# Shaping a minibinder against ribosomal protein uS7

The starting design is a 92-residue minibinder with three helices, set against bacterial small ribosomal subunit protein uS7.

Target sequence: MPRKGPVPRREVLPDPIYNSRLASRFVNRLMYDGKKGVAEKIFYGALENLSEKTGEEPLRAFERALDNVKPQFEVKARRVGGATYQVPMEVRSDRQISLSIRWLITYARSRGEKGMVNKLAAEFLDAFNNRGGAVKKKEDTHRMAEANKAFAHYRW

Starting design: SSYRPMTPEQEALYREVMRNLREELEAQLDEGYNPELVRMHMGTIAGILALAIERGEMTAEEIRAAMRRRIRKARRMLREEMARERRRRGLQ

Co-folded model of the target and the binder:
């Protein structure tokens, strides 16, 4: 039988510094061209910066920042008869983590600070304080979903 | 809190938009359009305009104009779907 591709990993090994699967997931998503060592230097450097600025333990501050970005609701595109609609849905826990990681990385990369360590640290600090591009993306996502949901339950 | 509260003016505009979209939904249902598609159209418009209002980058007049344009587009799409469905069922 032909192979369908590599078997996806369901669990990641914990990271070597904090023994955290969440930290390991973040590094894997941050990684470009398989350069894990570079991604690790960026991530751990950003966590140390975040810890210095918040006075919190590095992993705890990171978890708070990520929790503030997690969306509970979103809209999903649905195509019907050549038209595209938005349909509201709850976000599963694993996808909440995936979206929060994606948005933190995306909005960190768009920042103006010099160097990726500083960009990521600044985005983490903003998210820790319930601010910044990733948190704004979560808020926008919720606003669209909430207004849409008001019509999804309408009955005649 | 993860939300920034709307100003009283933004909140009033939001309630106005939601009321108008509900009234439009009732009109579309009375005209016999597909109820699932009506709900999806109005929900999509509501989501788009709610975000635009919260961002505060459009005036109230611009929001109202956008609402009217999107309702007109939704009605065209609903009419086209109804015509396609009549042809598919042979009702013409």
């Amino acid at each position: 039988m032909p192979r369908k591709g590599p078997v996806p990993r369901r669990e990641v090994l914990p990271d070597p510094i904090y023994n955290s699967r969440l930290a390991s997931r973040f590094v894997n998503r941050l990684m470009y061209d398989g350069k894990k060592g570079v991604a690790e230097k960026i991530f751990y450097g950003a966590l140390e910066n975040l810890s210095e600025k918040t006075g919190e333990e590095p992993l705890r501050a990171f978890e708070r920042a990520l929790d503030n970005v997690k969306p509970q609701f979103e809209v999903k595109a649905r195509r019907v008869g050549g038209a595209t609609y938005q349909v509201p849905m709850e976000v599963r826990s694993d996808r909440q983590i995936s979206l929060s990681i994606r948005w933190l990385i995306t909005y960190a990369r768009s920042r103006g600070e010099k160097g990726m360590v500083n960009k990521l640290a600044a985005e983490f600090l903003d998210a820790f304080n319930n601010r910044g591009g990733a948190v704004k993306k979560k808020e926008d996502t919720h606003r669209m979903a909430e207004a849409n949901k008001a019509f999804a339950h309408y009955r005649w | 809190s993860s939300y920034r509260p709307m100003t009283p003016e933004q909140e009033a505009l939001y309630r106005e938009v939601m009321r108008n979209l509900r009234e439009e939904l009732e009109a579309q249902l009375d005209e016999g359009y597909n109820p699932e598609l009506v709900r999806m159209h109005m929900g999509t418009i509501a989501g788009i305009l709610a975000l635009a209002i919260e961002r505060g980058e459009m005036t109230a007049e611009e929001i109202r104009a956008a609402m009217r344009r999107r309702i007109r587009k939704a009605r065209r799409m609903l009419r086209e779907e109804m015509a396609r469905e009549r042809r598919r069922r042979g009702l013409q």

Binder helix 2 runs across the site, from the target strands bearing Arg78 and Tyr85 to the helical stretch bearing Arg143, Ala147 and Phe151. Helix 1 covers target Phe151 and Tyr154, and helix 3 reaches target Ala83.

All structures and binding effects here are computed, not measured. Each round makes one change to the parent sequence, the best design so far, and only improvements are carried forward.

## Helix 1 and the N-terminus

Problem: What does R22L do in helix 1?

Solution: It is predicted to destabilize the complex. Binder Arg22 grazes target Phe151 and Tyr154, and with leucine no reliable pose emerges. A shorter, branched, uncharged side chain may suit this edge poorly.

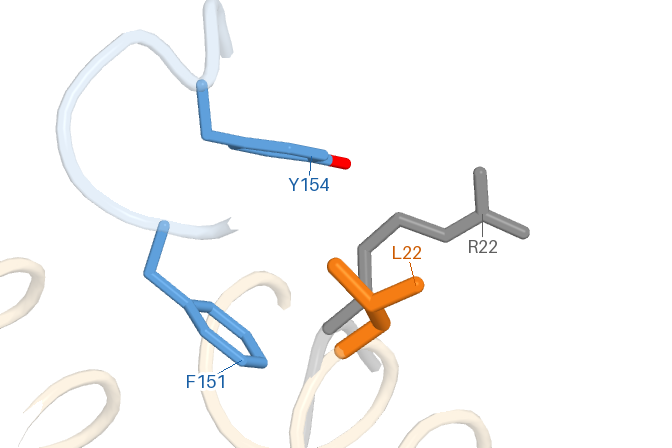
R22L beside target Phe151 and Tyr154, with the old side chain gray, the new one orange and target residues blue. Each close-up shows one of several predicted models, with close polar atoms joined by dashes; only those that persist from model to model count as bonds in the text.

Problem: How does S1M fare at the binder's N-terminus?

Solution: The change is predicted to be neutral. Neither serine nor methionine keeps hold of the target, so the added hydrophobic surface probably goes unused.

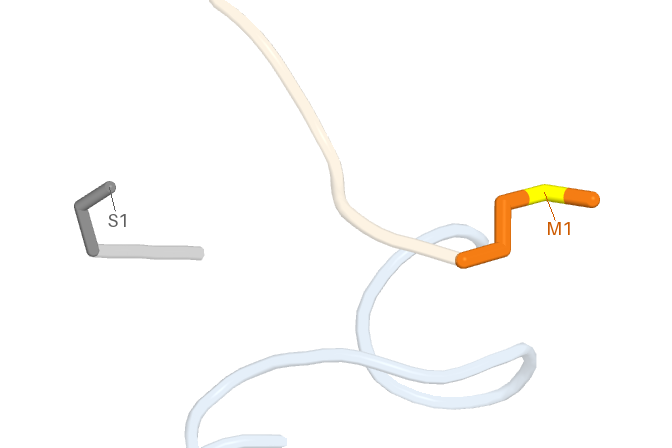
S1M, with the old binder laid onto the new pose and no target residue near enough to draw.

## The middle of helix 2

Problem: G47N adds an amide side chain. What follows?

Solution: Predicted affinity is far lower. Binder Gly47 lightly touches target Met144, Ala147 and Asn148, and the variant cannot be placed with confidence. Glycine probably lets the helices approach too closely for asparagine to fit.

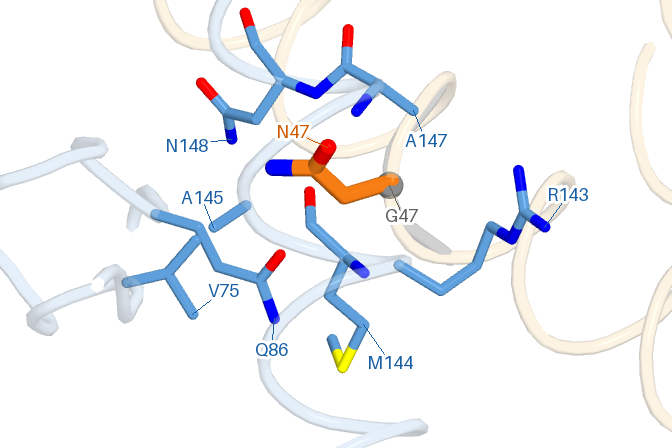
G47N laid onto the earlier pose, near target Met144, Ala147 and Asn148.

Problem: What about G43I, one turn earlier?

Solution: This is computed to be strongly unfavorable. The backbone of binder Gly43 hydrogen-bonds to target Asn148. The variant has no dependable pose, perhaps because bulky isoleucine holds that backbone away.

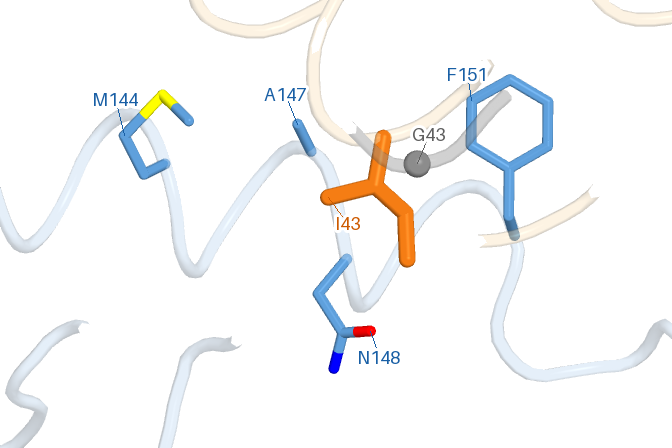
G43I among target Met144, Ala147, Asn148 and Phe151.

Problem: What is the effect of A46K?

Solution: It is predicted to be highly deleterious. The methyl group of binder Ala46 rests against target Ala147 and Phe151. Lysine leaves the docking uncertain, plausibly by forcing length and charge into a snug nonpolar spot.

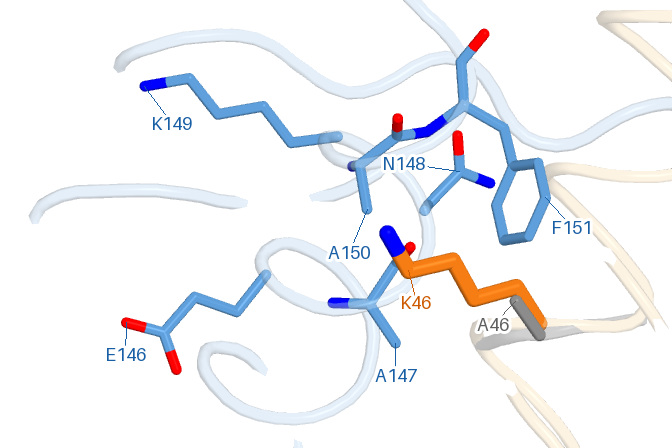
A46K laid onto the earlier pose, near target Ala147, Ala150 and Phe151.

## Helix 1 and the start of helix 2

Problem: Y14T replaces a ring in helix 1. What happens?

Solution: The change is predicted to destabilize the complex severely. Binder Tyr14 only brushes target Ala147, which hardly explains why threonine yields no trustworthy pose. The ring may support the binder's own fold.

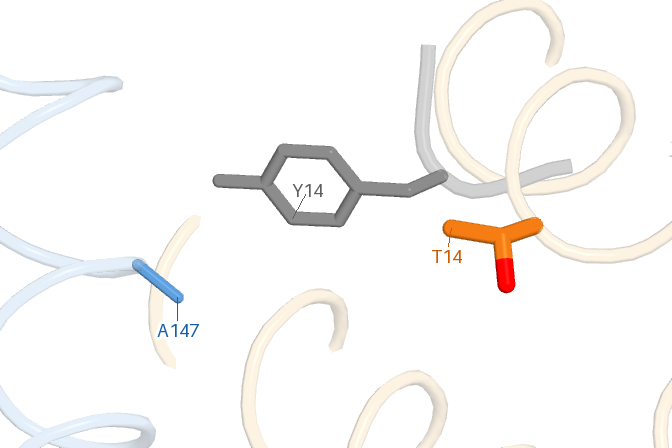
Y14T beside target Ala147.

Problem: How does R39M fare in helix 2?

Solution: Predicted affinity is much lower. Binder Arg39 lies against target Tyr154, while the variant has no clear placement. Methionine is also long and flexible, so arginine's charged, hydrogen-bonding tip may be what matters.

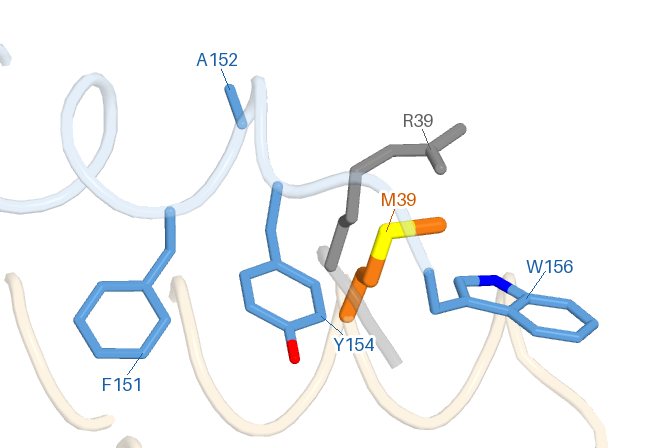
R39M among target Phe151, Ala152, Tyr154 and Trp156.

Problem: Back in helix 1, what does R22K do?

Solution: It is predicted to be neutral, and arginine stays. Lysine still skims target Phe151, though no longer Tyr154. Set beside R22L, this suggests that a long, positive side chain matters more here than either light contact.

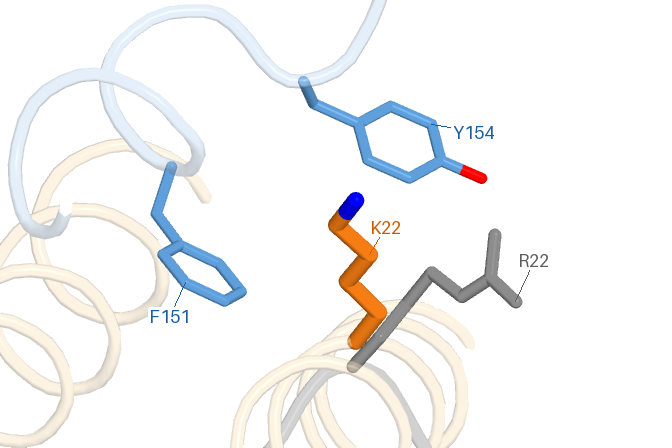
R22K beside target Phe151 and Tyr154.

Problem: L21F puts an aromatic ring in helix 1. What results?

Solution: The swap is computed to be unfavorable. Binder Leu21 nestles against target Phe151, and phenylalanine makes the pose doubtful. Aromatic rings can pair well, but there may be too little room here.

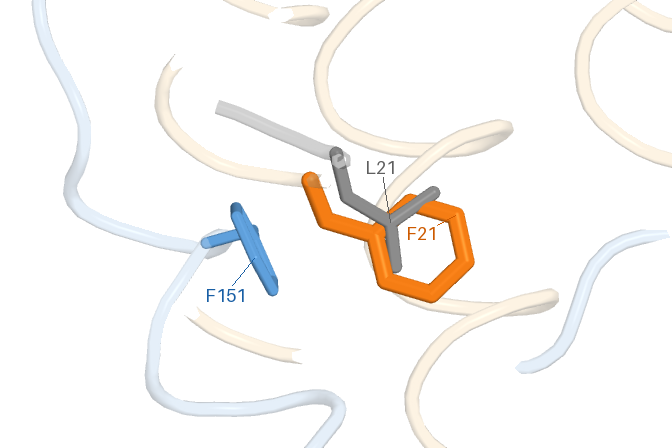
L21F beside target Phe151.

Problem: What is the effect of Y14V in the same helix?

Solution: It is predicted to be strongly deleterious. Binder Tyr14 has only its faint contact with target Ala147, yet valine gives no reliable docking. Polar threonine and nonpolar valine fare alike, pointing to the lost ring or to their shared beta-branching, which helices tolerate poorly.

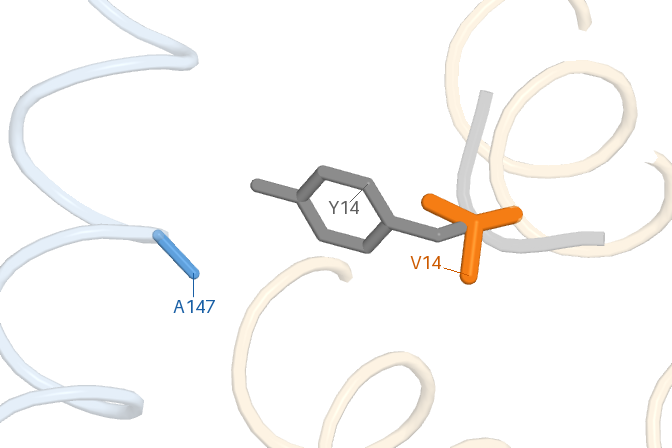
Y14V beside target Ala147.

## Helix 3

Problem: What does M77H do?

Solution: It is predicted to stabilize the complex and enters the parent sequence. Both methionine and histidine sit against target Ala83, so the contacts in this round do not explain the gain. A compact polar ring may better suit the neighboring target strands.

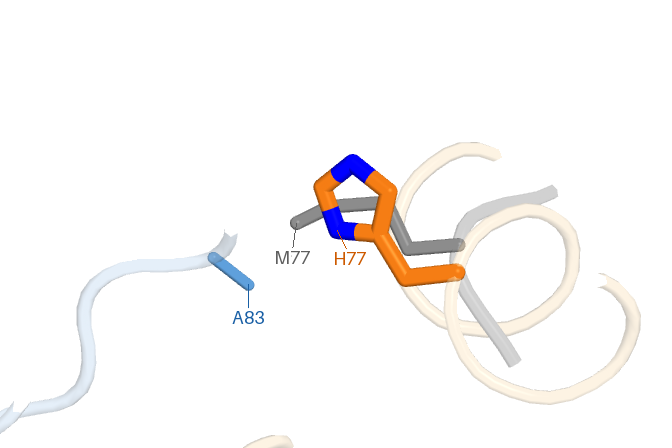
M77H beside target Ala83.

## Along helix 2

Problem: With binder His77 in place, how does A50M fare?

Solution: Predicted affinity is far lower. Binder Ala50 tucks against target Arg143, and the methionine variant finds no convincing pose. The longer side chain probably crowds the target helix.

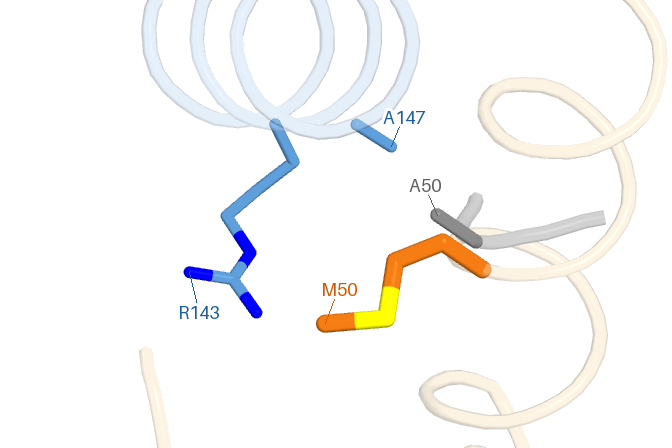
A50M beside target Arg143 and Ala147.

Problem: What happens with the polar side chain of A50Q?

Solution: This is computed to be highly unfavorable. Glutamine could in principle hydrogen-bond to target Arg143, but alanine's close contact gives way to an uncertain pose. Polarity does not seem to offset the bulk.

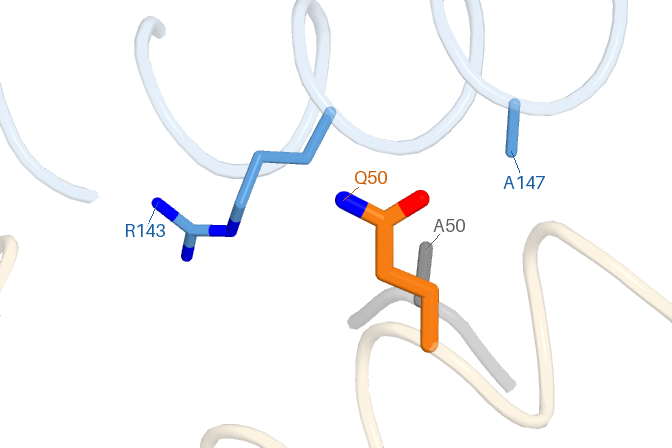
A50Q beside target Arg143 and Ala147.

Problem: A50D introduces a negative charge. What follows?

Solution: It is predicted to destabilize the complex greatly. Aspartate might have paired with target Arg143, yet no dependable pose appears. All three replacements are larger than alanine, making space the likeliest constraint.

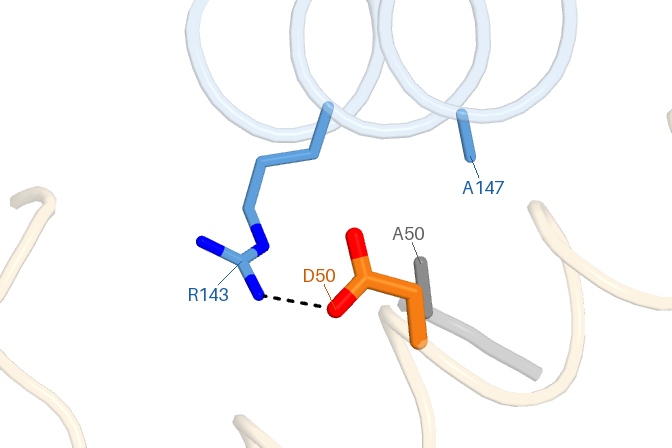
A50D beside target Arg143 and Ala147.

Problem: What is the effect of M42S?

Solution: It is predicted to be strongly beneficial and joins the parent sequence. Serine keeps methionine's contact with target Phe151, while binder His77 now also meets target Tyr85. That distant gain suggests the smaller side chain lets the binder settle into a better fit.

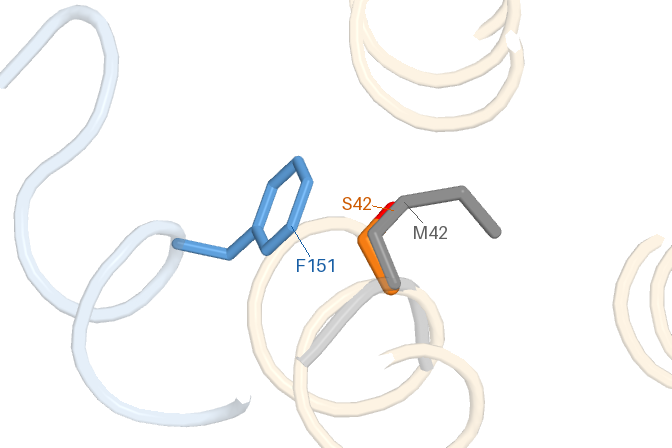
M42S beside target Phe151.

Problem: E54F trades an acid for a ring. How does it fare?

Solution: Predicted affinity is about the same, so glutamate stays. Phenylalanine still leans on target Arg143, losing the salt bridge but also the like-charge pairing with target Asp140. These effects may cancel. Elsewhere, binder Arg4 comes near the similarly positive target Lys136.

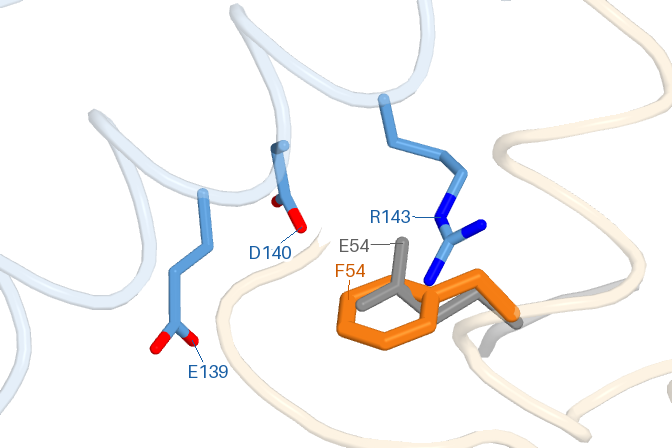
E54F beside target Glu139, Asp140 and Arg143.

## The edges of the interface

Problem: What does R4W do in the N-terminal loop?

Solution: It is predicted to be very deleterious. Binder Arg4 makes only glancing contact with target Arg143, too little to explain why tryptophan leaves the pose unresolved. Its positive charge may complement nearby target Glu139 and Asp140.

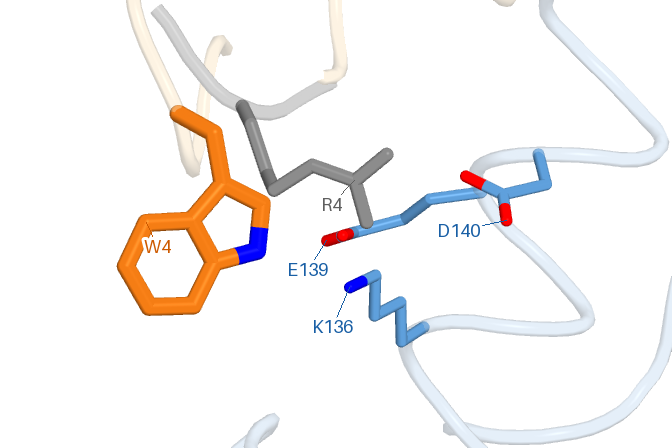
R4W laid onto the earlier pose, near target Lys136, Glu139 and Asp140.

Problem: D30R reverses a charge in helix 1. What results?

Solution: The change is computed to be favorable and is kept. Neither side chain touches the target consistently, so direct contacts offer no explanation. Arginine's greater preference for helices, or the altered surface charge, may contribute.

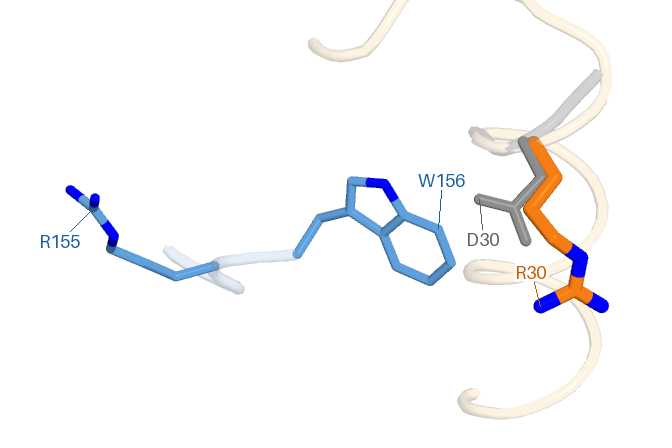
D30R near target Arg155 and Trp156.

## The whole interface

The best design carries M77H, M42S and D30R. Its predicted affinity is far higher than that of the start, and its interface is modelled with confidence.

Final design: SSYRPMTPEQEALYREVMRNLREELEAQLREGYNPELVRMHSGTIAGILALAIERGEMTAEEIRAAMRRRIRKARRHLREEMARERRRRGLQ

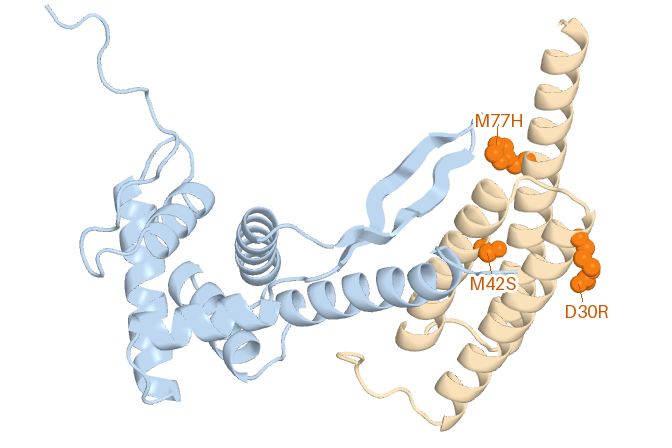
The final complex, with the target pale blue, the binder pale orange and the side chains from M77H, M42S and D30R as orange spheres.

The predictions favor a binder whose helix 2 presents small residues to the target: Ser42, Gly43, Ala46, Gly47 and Ala50. Beside them, hydrophobic binder Met18, Leu21 and Leu25 cover target Phe151, while binder Glu26 and Arg39 hydrogen-bond to target Tyr154, the latter to its backbone.

At the target strands, the models favor nonpolar packing edged with polar groups. Binder Leu37 and Met40 rest on target Tyr85, and binder Thr44 hydrogen-bonds to the backbone of target Gln86. In the final model, binder His77 hydrogen-bonds to target Tyr85 and the backbone of Val80 and Gly81. Salt bridges join binder Arg4, Glu36, Glu54 and Arg55 to target Glu139, Arg78, Arg143 and Asp140, respectively, although phenylalanine serves about as well at binder position 54.

The predictions also favor keeping binder Tyr14, a long positive side chain at 22, and arginine at 4, 30 and 39. They disfavor phenylalanine at 21 and, most consistently, added bulk at 43, 46, 47 or 50.